# Editing a minibinder against a DUF1476 domain-containing protein

The target is a DUF1476 domain-containing protein from Phycisphaerae.

Target sequence: MSESGFERREEGFEAKFHAEGDQKFRLEMRRDKLFAQWVSGQLELSGEDAEAYAKTVIRADLQEPGDQDVIAKVQADLAAKGIEISAAELQEELDLCAEDAAAENG

Starting binder: SEEEEEETEEEIRELIELLAEVFEVFVRAIRAGEMTKEEAISRIKIVLRLFNKDPRLNRRLEKFLERKINEVT

This is the structural model for those sequences.
């Protein structure tokens, strides 16, 4: 009986913390999706195929810490299609995607 | 139409597989004291909403995932 009262009150408080505390995570996920969209264009993917690709990029980022694994995955995917883009160029695009994600939120 | 249905099922299946992996990572983090359950609930909703735009499905999946995360505590 008393548990539901506590849960409702704390849900309101926690929603405020979630908005502030997860900003970094939200921006990183948006960055990764924007990056995957750009890569999909290079791979000539569209529609559902581009969405499926974006999920693989998110999966890779969540499995291992740091941006190095996302860069390596994307570079390998492009190389499999005969497209050579250096890690430095991919990092530059990822950084631009981070800027774009931040600009969407102001 | 049959190919369209298979593609939709595949897309949903891929989303469910991603969410299951995220759930496992986050539950481990909660049990290790590295993430609160409130953070896990917020973050898994962020991942879901990134890929799914159907608000009815989002509402159902969010409630289910929130309940499952609470059950591990």
């Amino acid at each position: 009986m008393s548990e539901s009262g506590f849960e409702r009150r704390e849900e309101g408080f926690e929603a405020k913390f979630h908005a502030e505390g997860d900003q970094k995570f939200r921006l990183e996920m948006r960055r990764d999706k924007l990056f995957a969209q750009w890569v999909s264009g290079q791979l000539e993917l569209s529609g559902e195929d581009a969405e499926a690709y974006a999920k693989t990029v998110i999966r890779a980022d969540l499995q291992e810490p740091g941006d190095q694994d996302v860069i390596a995955k994307v570079q390998a995917d492009l190389a499999a299609k005969g497209i050579e883009i250096s890690a430095a160029e991919l990092q530059e695009e990822l950084d631009l995607c981070a800027e774009d994600a931040a600009a969407e939120n102001g | 139409s049959e190919e369209e249905e298979e593609e939709t099922e595949e897309e949903i299946r891929e989303l469910i597989e991603l969410l299951a992996e995220v759930f496992e990572v986050f539950v481990r983090a909660i049990r290790a004291g590295e993430m609160t359950k409130e953070e896990a609930i917020s973050r898994i909703k962020i991942v879901l909403r990134l890929f799914n735009k159907d608000p009815r499905l989002n509402r159902r999946l969010e409630k289910f995932l929130e309940r499952k995360i609470n059950e591990v505590t």

Every structure and outcome here reflects a computer's prediction of the interface, not a laboratory measurement.

## 1. L18F

L18F was far superior to the starting design by the score and became the current lead. On the binder's first helix, leucine had touched the target's K55, I58 and R59, whereas phenylalanine kept only K55 and I58. Its broad ring may cover I58 and the nonpolar stem of K55 more effectively. Nearby, binder V47 gained contact with target M29, and binder L50 lost target I58.

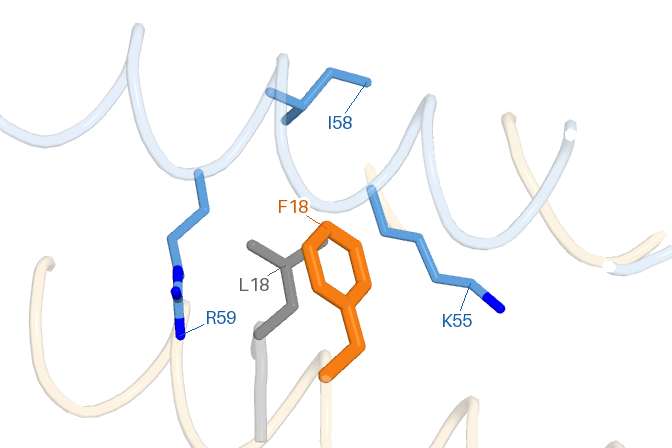
L18F beside target K55, I58 and R59, with the old side chain gray, the new one orange and target residues blue. In every panel, a dashed line is a polar contact in that particular model; the text counts only contacts that most of the models share.

## 2. F51Q

F51Q was computed to be strongly unfavorable. From the binder's second helix, F51 had rested against target K33, A54, K55 and I58, but glutamine only grazed K55 and I58. A slender polar side chain probably could not replace the ring on this surface of hydrocarbon groups and lysine stems.

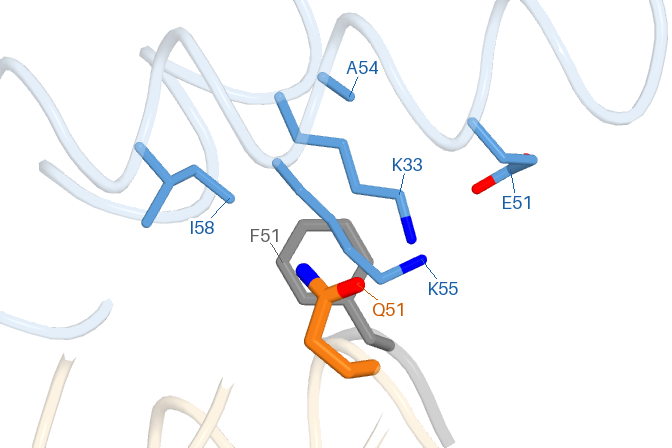
F51Q with target K33, E51, A54, K55 and I58.

## 3. S42Y/F51Y

This mutant was far inferior by the score. Binder S42, also on the second helix, had hydrogen-bonded to target D22, and F51 had covered the patch around target I58. The mutant could not be placed reliably on the target, so its contacts offered no explanation, and neither tyrosine could be blamed alone.

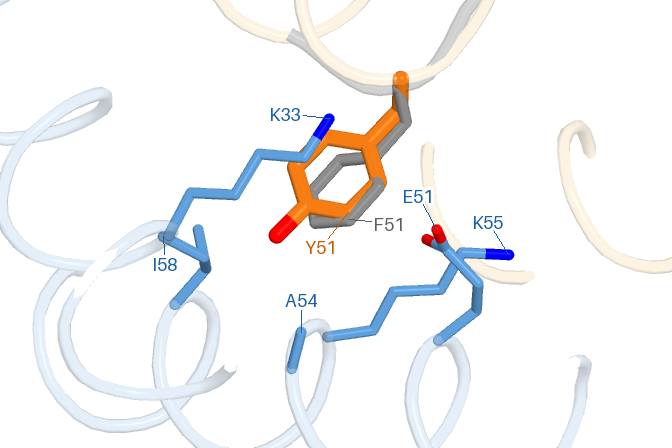
F51Y with target K33, E51, A54, K55 and I58.

## 4. L50Y

The prediction for L50Y was highly unfavorable. Binder L50 had lain against target M29, R30 and K33, with a backbone hydrogen bond to K33. Tyrosine retained M29 and R30 but lost both interactions with K33. The bulky, rigid ring may have kept this end of the second helix from seating closely.

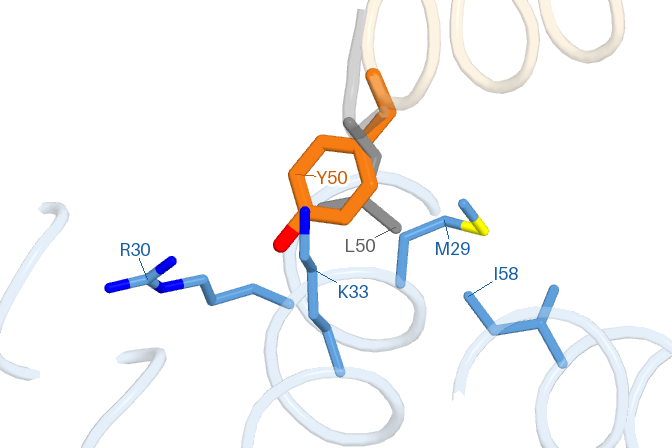
L50Y with target M29, R30, K33 and I58.

## 5. E11Y/L50M

E11Y/L50M was about level with the current lead and was not kept. On the first helix, tyrosine removed a negative charge near target E48 but found no lasting partner. Methionine at binder position 50 lost target R30 while preserving M29, K33 and the backbone hydrogen bond. A flexible aliphatic chain seemed acceptable there, although the two edits could have offset each other.

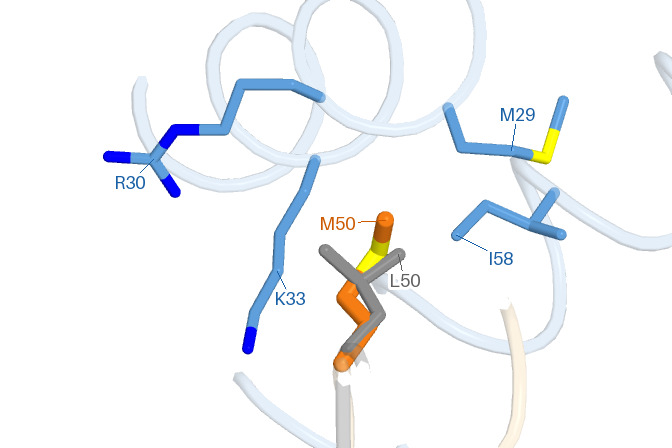
L50M with target M29, R30, K33 and I58.

## 6. E10R/A29R

E10R/A29R was computed to be favorable, and both edits, on the first helix, entered the current lead. Binder A29 had made no consistent contact, whereas arginine reached far enough to hydrogen-bond to the backbone of target L62. Position 10 had no stable partner before or after, and binder E7 now sat near the like-charged target E48. The new bond and the binder's reduced negative charge were both plausible contributors, but neither edit was tested alone.

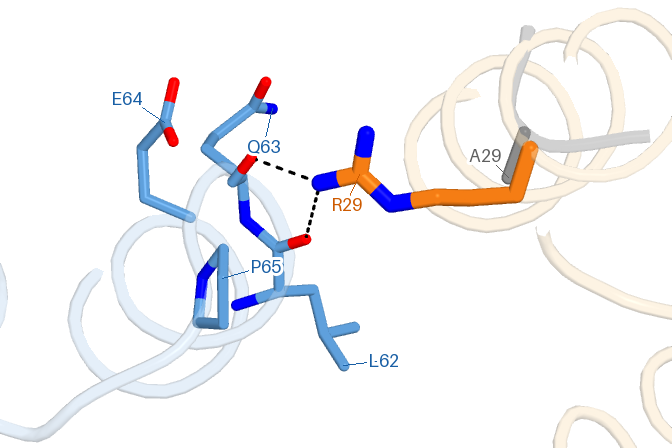
A29R with target L62, Q63, E64 and P65.

## 7. S42R

S42R left the score essentially unchanged and was set aside. The serine's hydrogen bond to target D22 gave way to a salt bridge, and arginine also leaned against D22 and target H18. The cost of ordering and desolvating a long charged side chain may have canceled the benefit of these contacts.

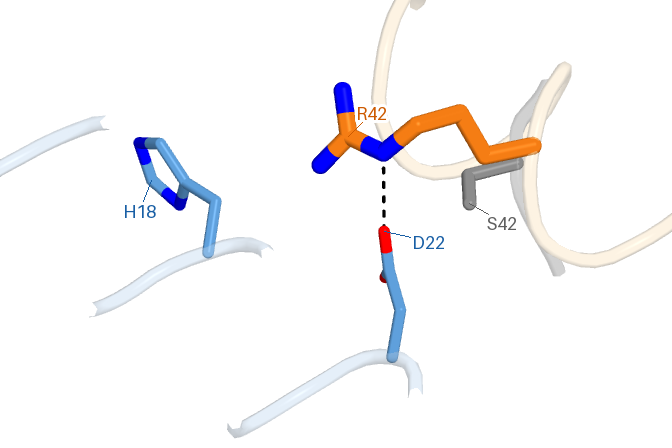
S42R with target H18 and D22.

## 8. R28G

R28G was computed to be neutral, so the current lead stood. Glycine gave up the hydrogen bond from the binder's first helix to target Q63, while binder E39 came into contact with target H18. The lost bond was apparently dispensable or compensated for.

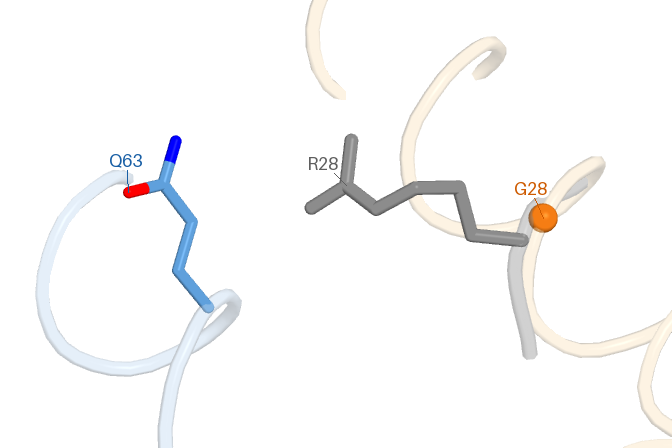
R28G with target Q63.

## 9. R31K

R31K made no real difference to the score and was not adopted. Neither side chain at this first-helix position engaged the target consistently, and the edit preserved the positive charge, so the interface had little reason to respond.

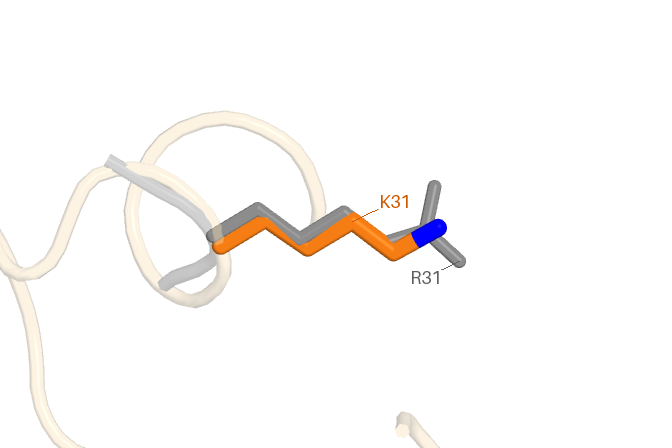
R31K, with no target residue close enough to be drawn.

## 10. I46T

The I46T mutant was inferior by the score. Threonine on the second helix still touched target F25 and R26, as isoleucine had, but neighboring binder V47 lost target M29. A smaller side chain with a hydroxyl group probably made a poorer partner for the F25 ring, even though its own contacts persisted.

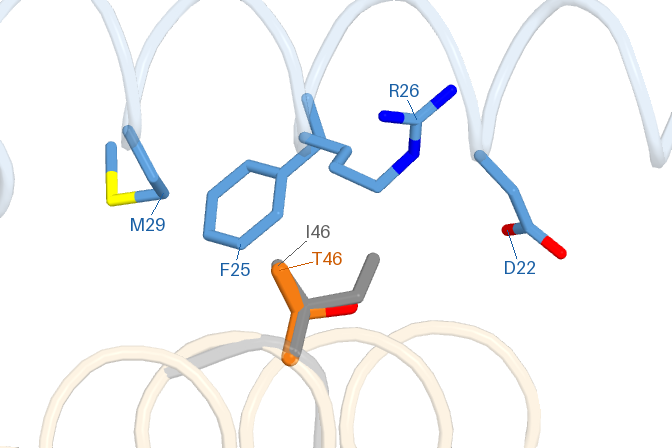
I46T with target D22, F25, R26 and M29.

## 11. V22S

V22S was computed to be unfavorable. Valine on the first helix had nestled against target L62, which serine only brushed. Binder F26, I46 and L50 gained target L62, M29 and I58, respectively, while binder V47 lost M29. These shifts apparently did not make up for placing a small polar group opposite a leucine.

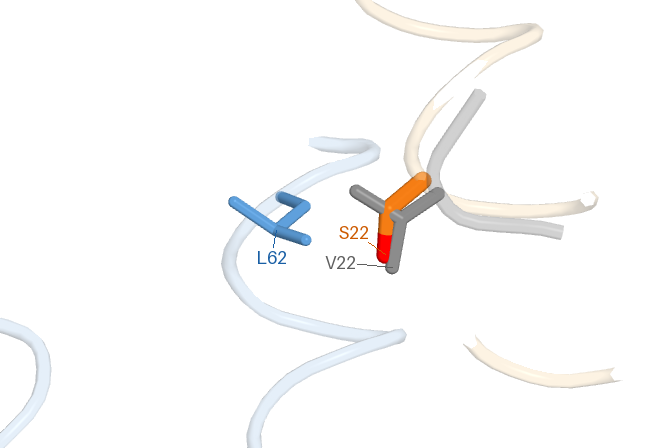
V22S with target L62.

## 12. K45A

By the score, K45A was superior, and it joined the current lead. Neither lysine nor alanine at this second-helix position held a contact with the target. Elsewhere, binder F26 gained target L62 and binder I46 gained target M29. Alanine favors helices and may have helped these hydrophobic residues settle, but that indirect explanation remained tentative.

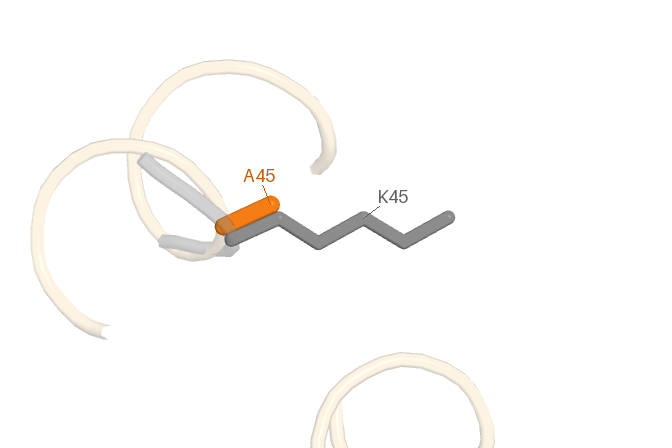
K45A, with no target residue close enough to be drawn.

## 13. R10N

R10N came out roughly even by the score, and arginine stayed. In the current lead, binder R10 now formed a salt bridge with target E48, whereas asparagine had no regular partner. Losing the bridge at no evident cost suggested that this charge pair contributed little.

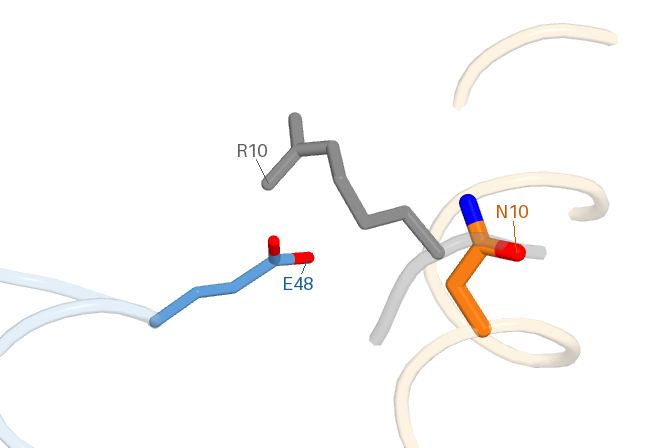
R10N with target E48.

## 14. R43K/L50A

R43K/L50A was markedly inferior by the score. Lysine at binder position 43 touched target F25, as arginine had. Alanine at position 50 kept the backbone hydrogen bond to target K33 but lost the packing against M29, R30 and K33. Binder I46 also lost target M29, and binder R29 lost a backbone bond to target Q63 that it had acquired in the current lead.

New contacts from binder V25 to target L62 and Q63, and a salt bridge from binder K53 to target E51, did not rescue the mutant. Truncating the leucine was the likelier cause, though the paired edits left this unproven.

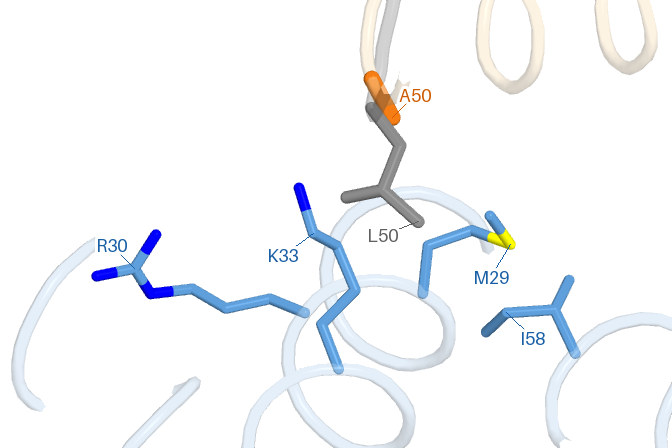
L50A with target M29, R30, K33 and I58.

## 15. E7P

The computed effect of E7P was negligible, and it was not carried forward. Near the start of the first helix, glutamate had touched the like-charged target E48. Proline made no persistent contact, and binder R10 now lay against E48. Any repulsion relieved by the edit seemed unimportant.

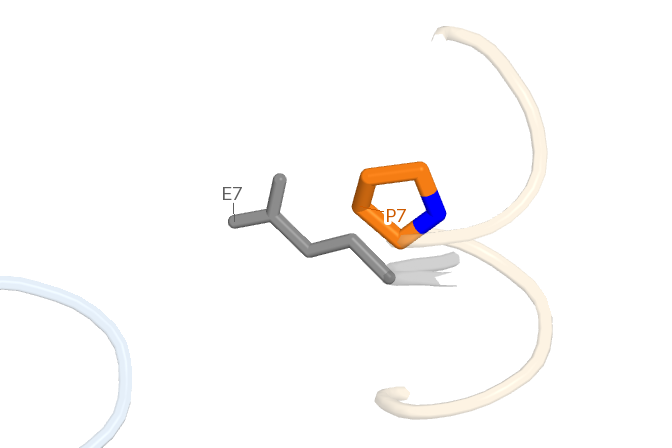
E7P, with the old binder laid onto the new pose and no target residue close enough to be drawn.

## 16. V47L

V47L was computed to be very unfavorable. Leucine kept the second-helix valine's contacts with target F25 and M29 and also reached I58. However, binder I46 lost target M29, and binder R29 lost its bond to the target Q63 backbone. The longer side chain may have overfilled a snug site and displaced other parts of the interface.

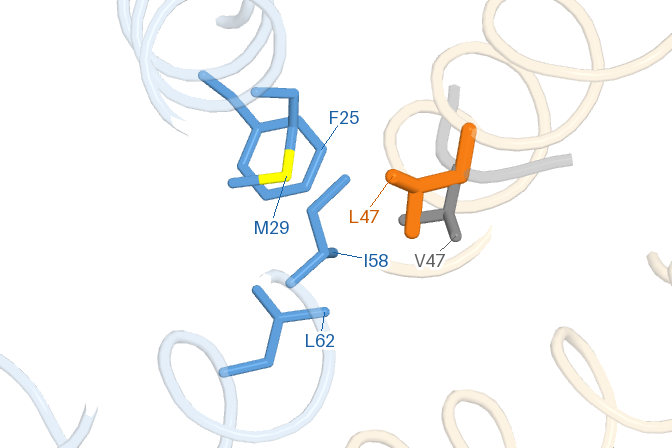
V47L with target F25, M29, I58 and L62.

## 17. F51I

F51I proved inferior by the score. Isoleucine retained target K55 but lost K33, A54 and I58, and binder I46 again lost target M29. Together with the glutamine mutant, this suggested that the site needed the reach and flat shape of phenylalanine as well as its hydrophobicity.

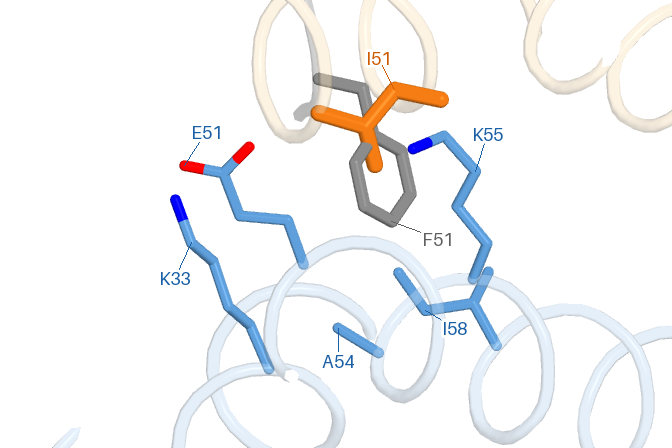
F51I with target K33, E51, A54, K55 and I58.

## 18. E7L/V25I

E7L/V25I was comparable to the current lead by the score and was not kept. Leucine at binder position 7 left target E48 without finding another partner. Farther along the first helix, isoleucine made fuller contact with target L62 and Q63, which valine had only skimmed. Neither this added packing nor the removal of a like charge translated into a net gain.

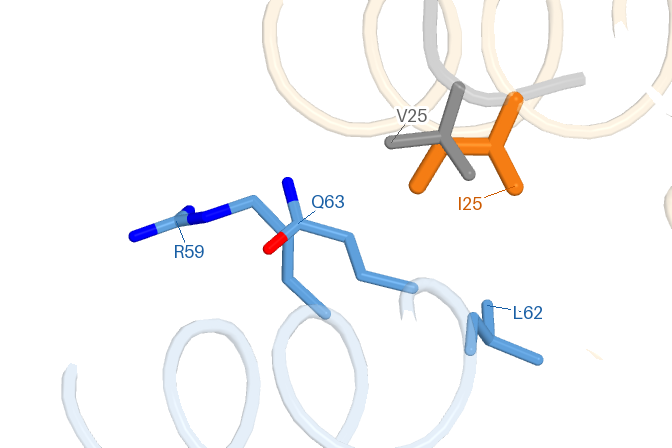
V25I with target R59, L62 and Q63.

## What the target wants from a binder

The best design carried E10R/L18F/A29R/K45A. It was far superior to the start by the score, and its interface was predicted with confidence.

Final binder: SEEEEEETEREIRELIEFLAEVFEVFVRRIRAGEMTKEEAISRIAIVLRLFNKDPRLNRRLEKFLERKINEVT

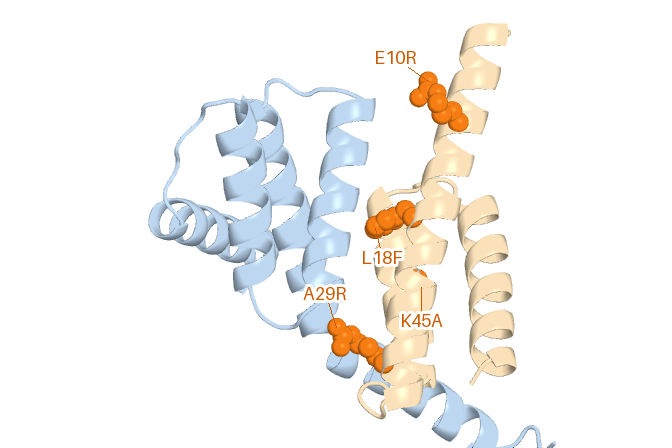
The final complex, with the target pale blue, the binder pale orange and side chains that differ from the start as orange spheres.

The predictions favor closely fitted nonpolar side chains over the target's F25, M29, I58 and L62 and the stems of K33 and K55. They favor phenylalanine at binder positions 18 and 51, both against target K55 and I58, and valine at 22, beside binder F26 on target L62. Around target F25 and M29, they favor isoleucine at binder position 46, compact valine at 47 and leucine at 50, where methionine may also serve.

Around this core, the best modelled design hydrogen-bonds from binder R29 to the target's L62 and Q63 backbone and from binder S42 to target D22, and pairs binder E21 with target R59. Alanine is favored over lysine at binder position 45, probably indirectly. Adding a salt bridge to target D22, or removing one to E48, made little computed difference.

The predictions argue against small polar residues at binder positions 22 and 46, leucine at 47, tyrosine and probably alanine at 50, and glutamine or isoleucine at 51. They favor preserving the fit of this hydrophobic core over simply adding contacts.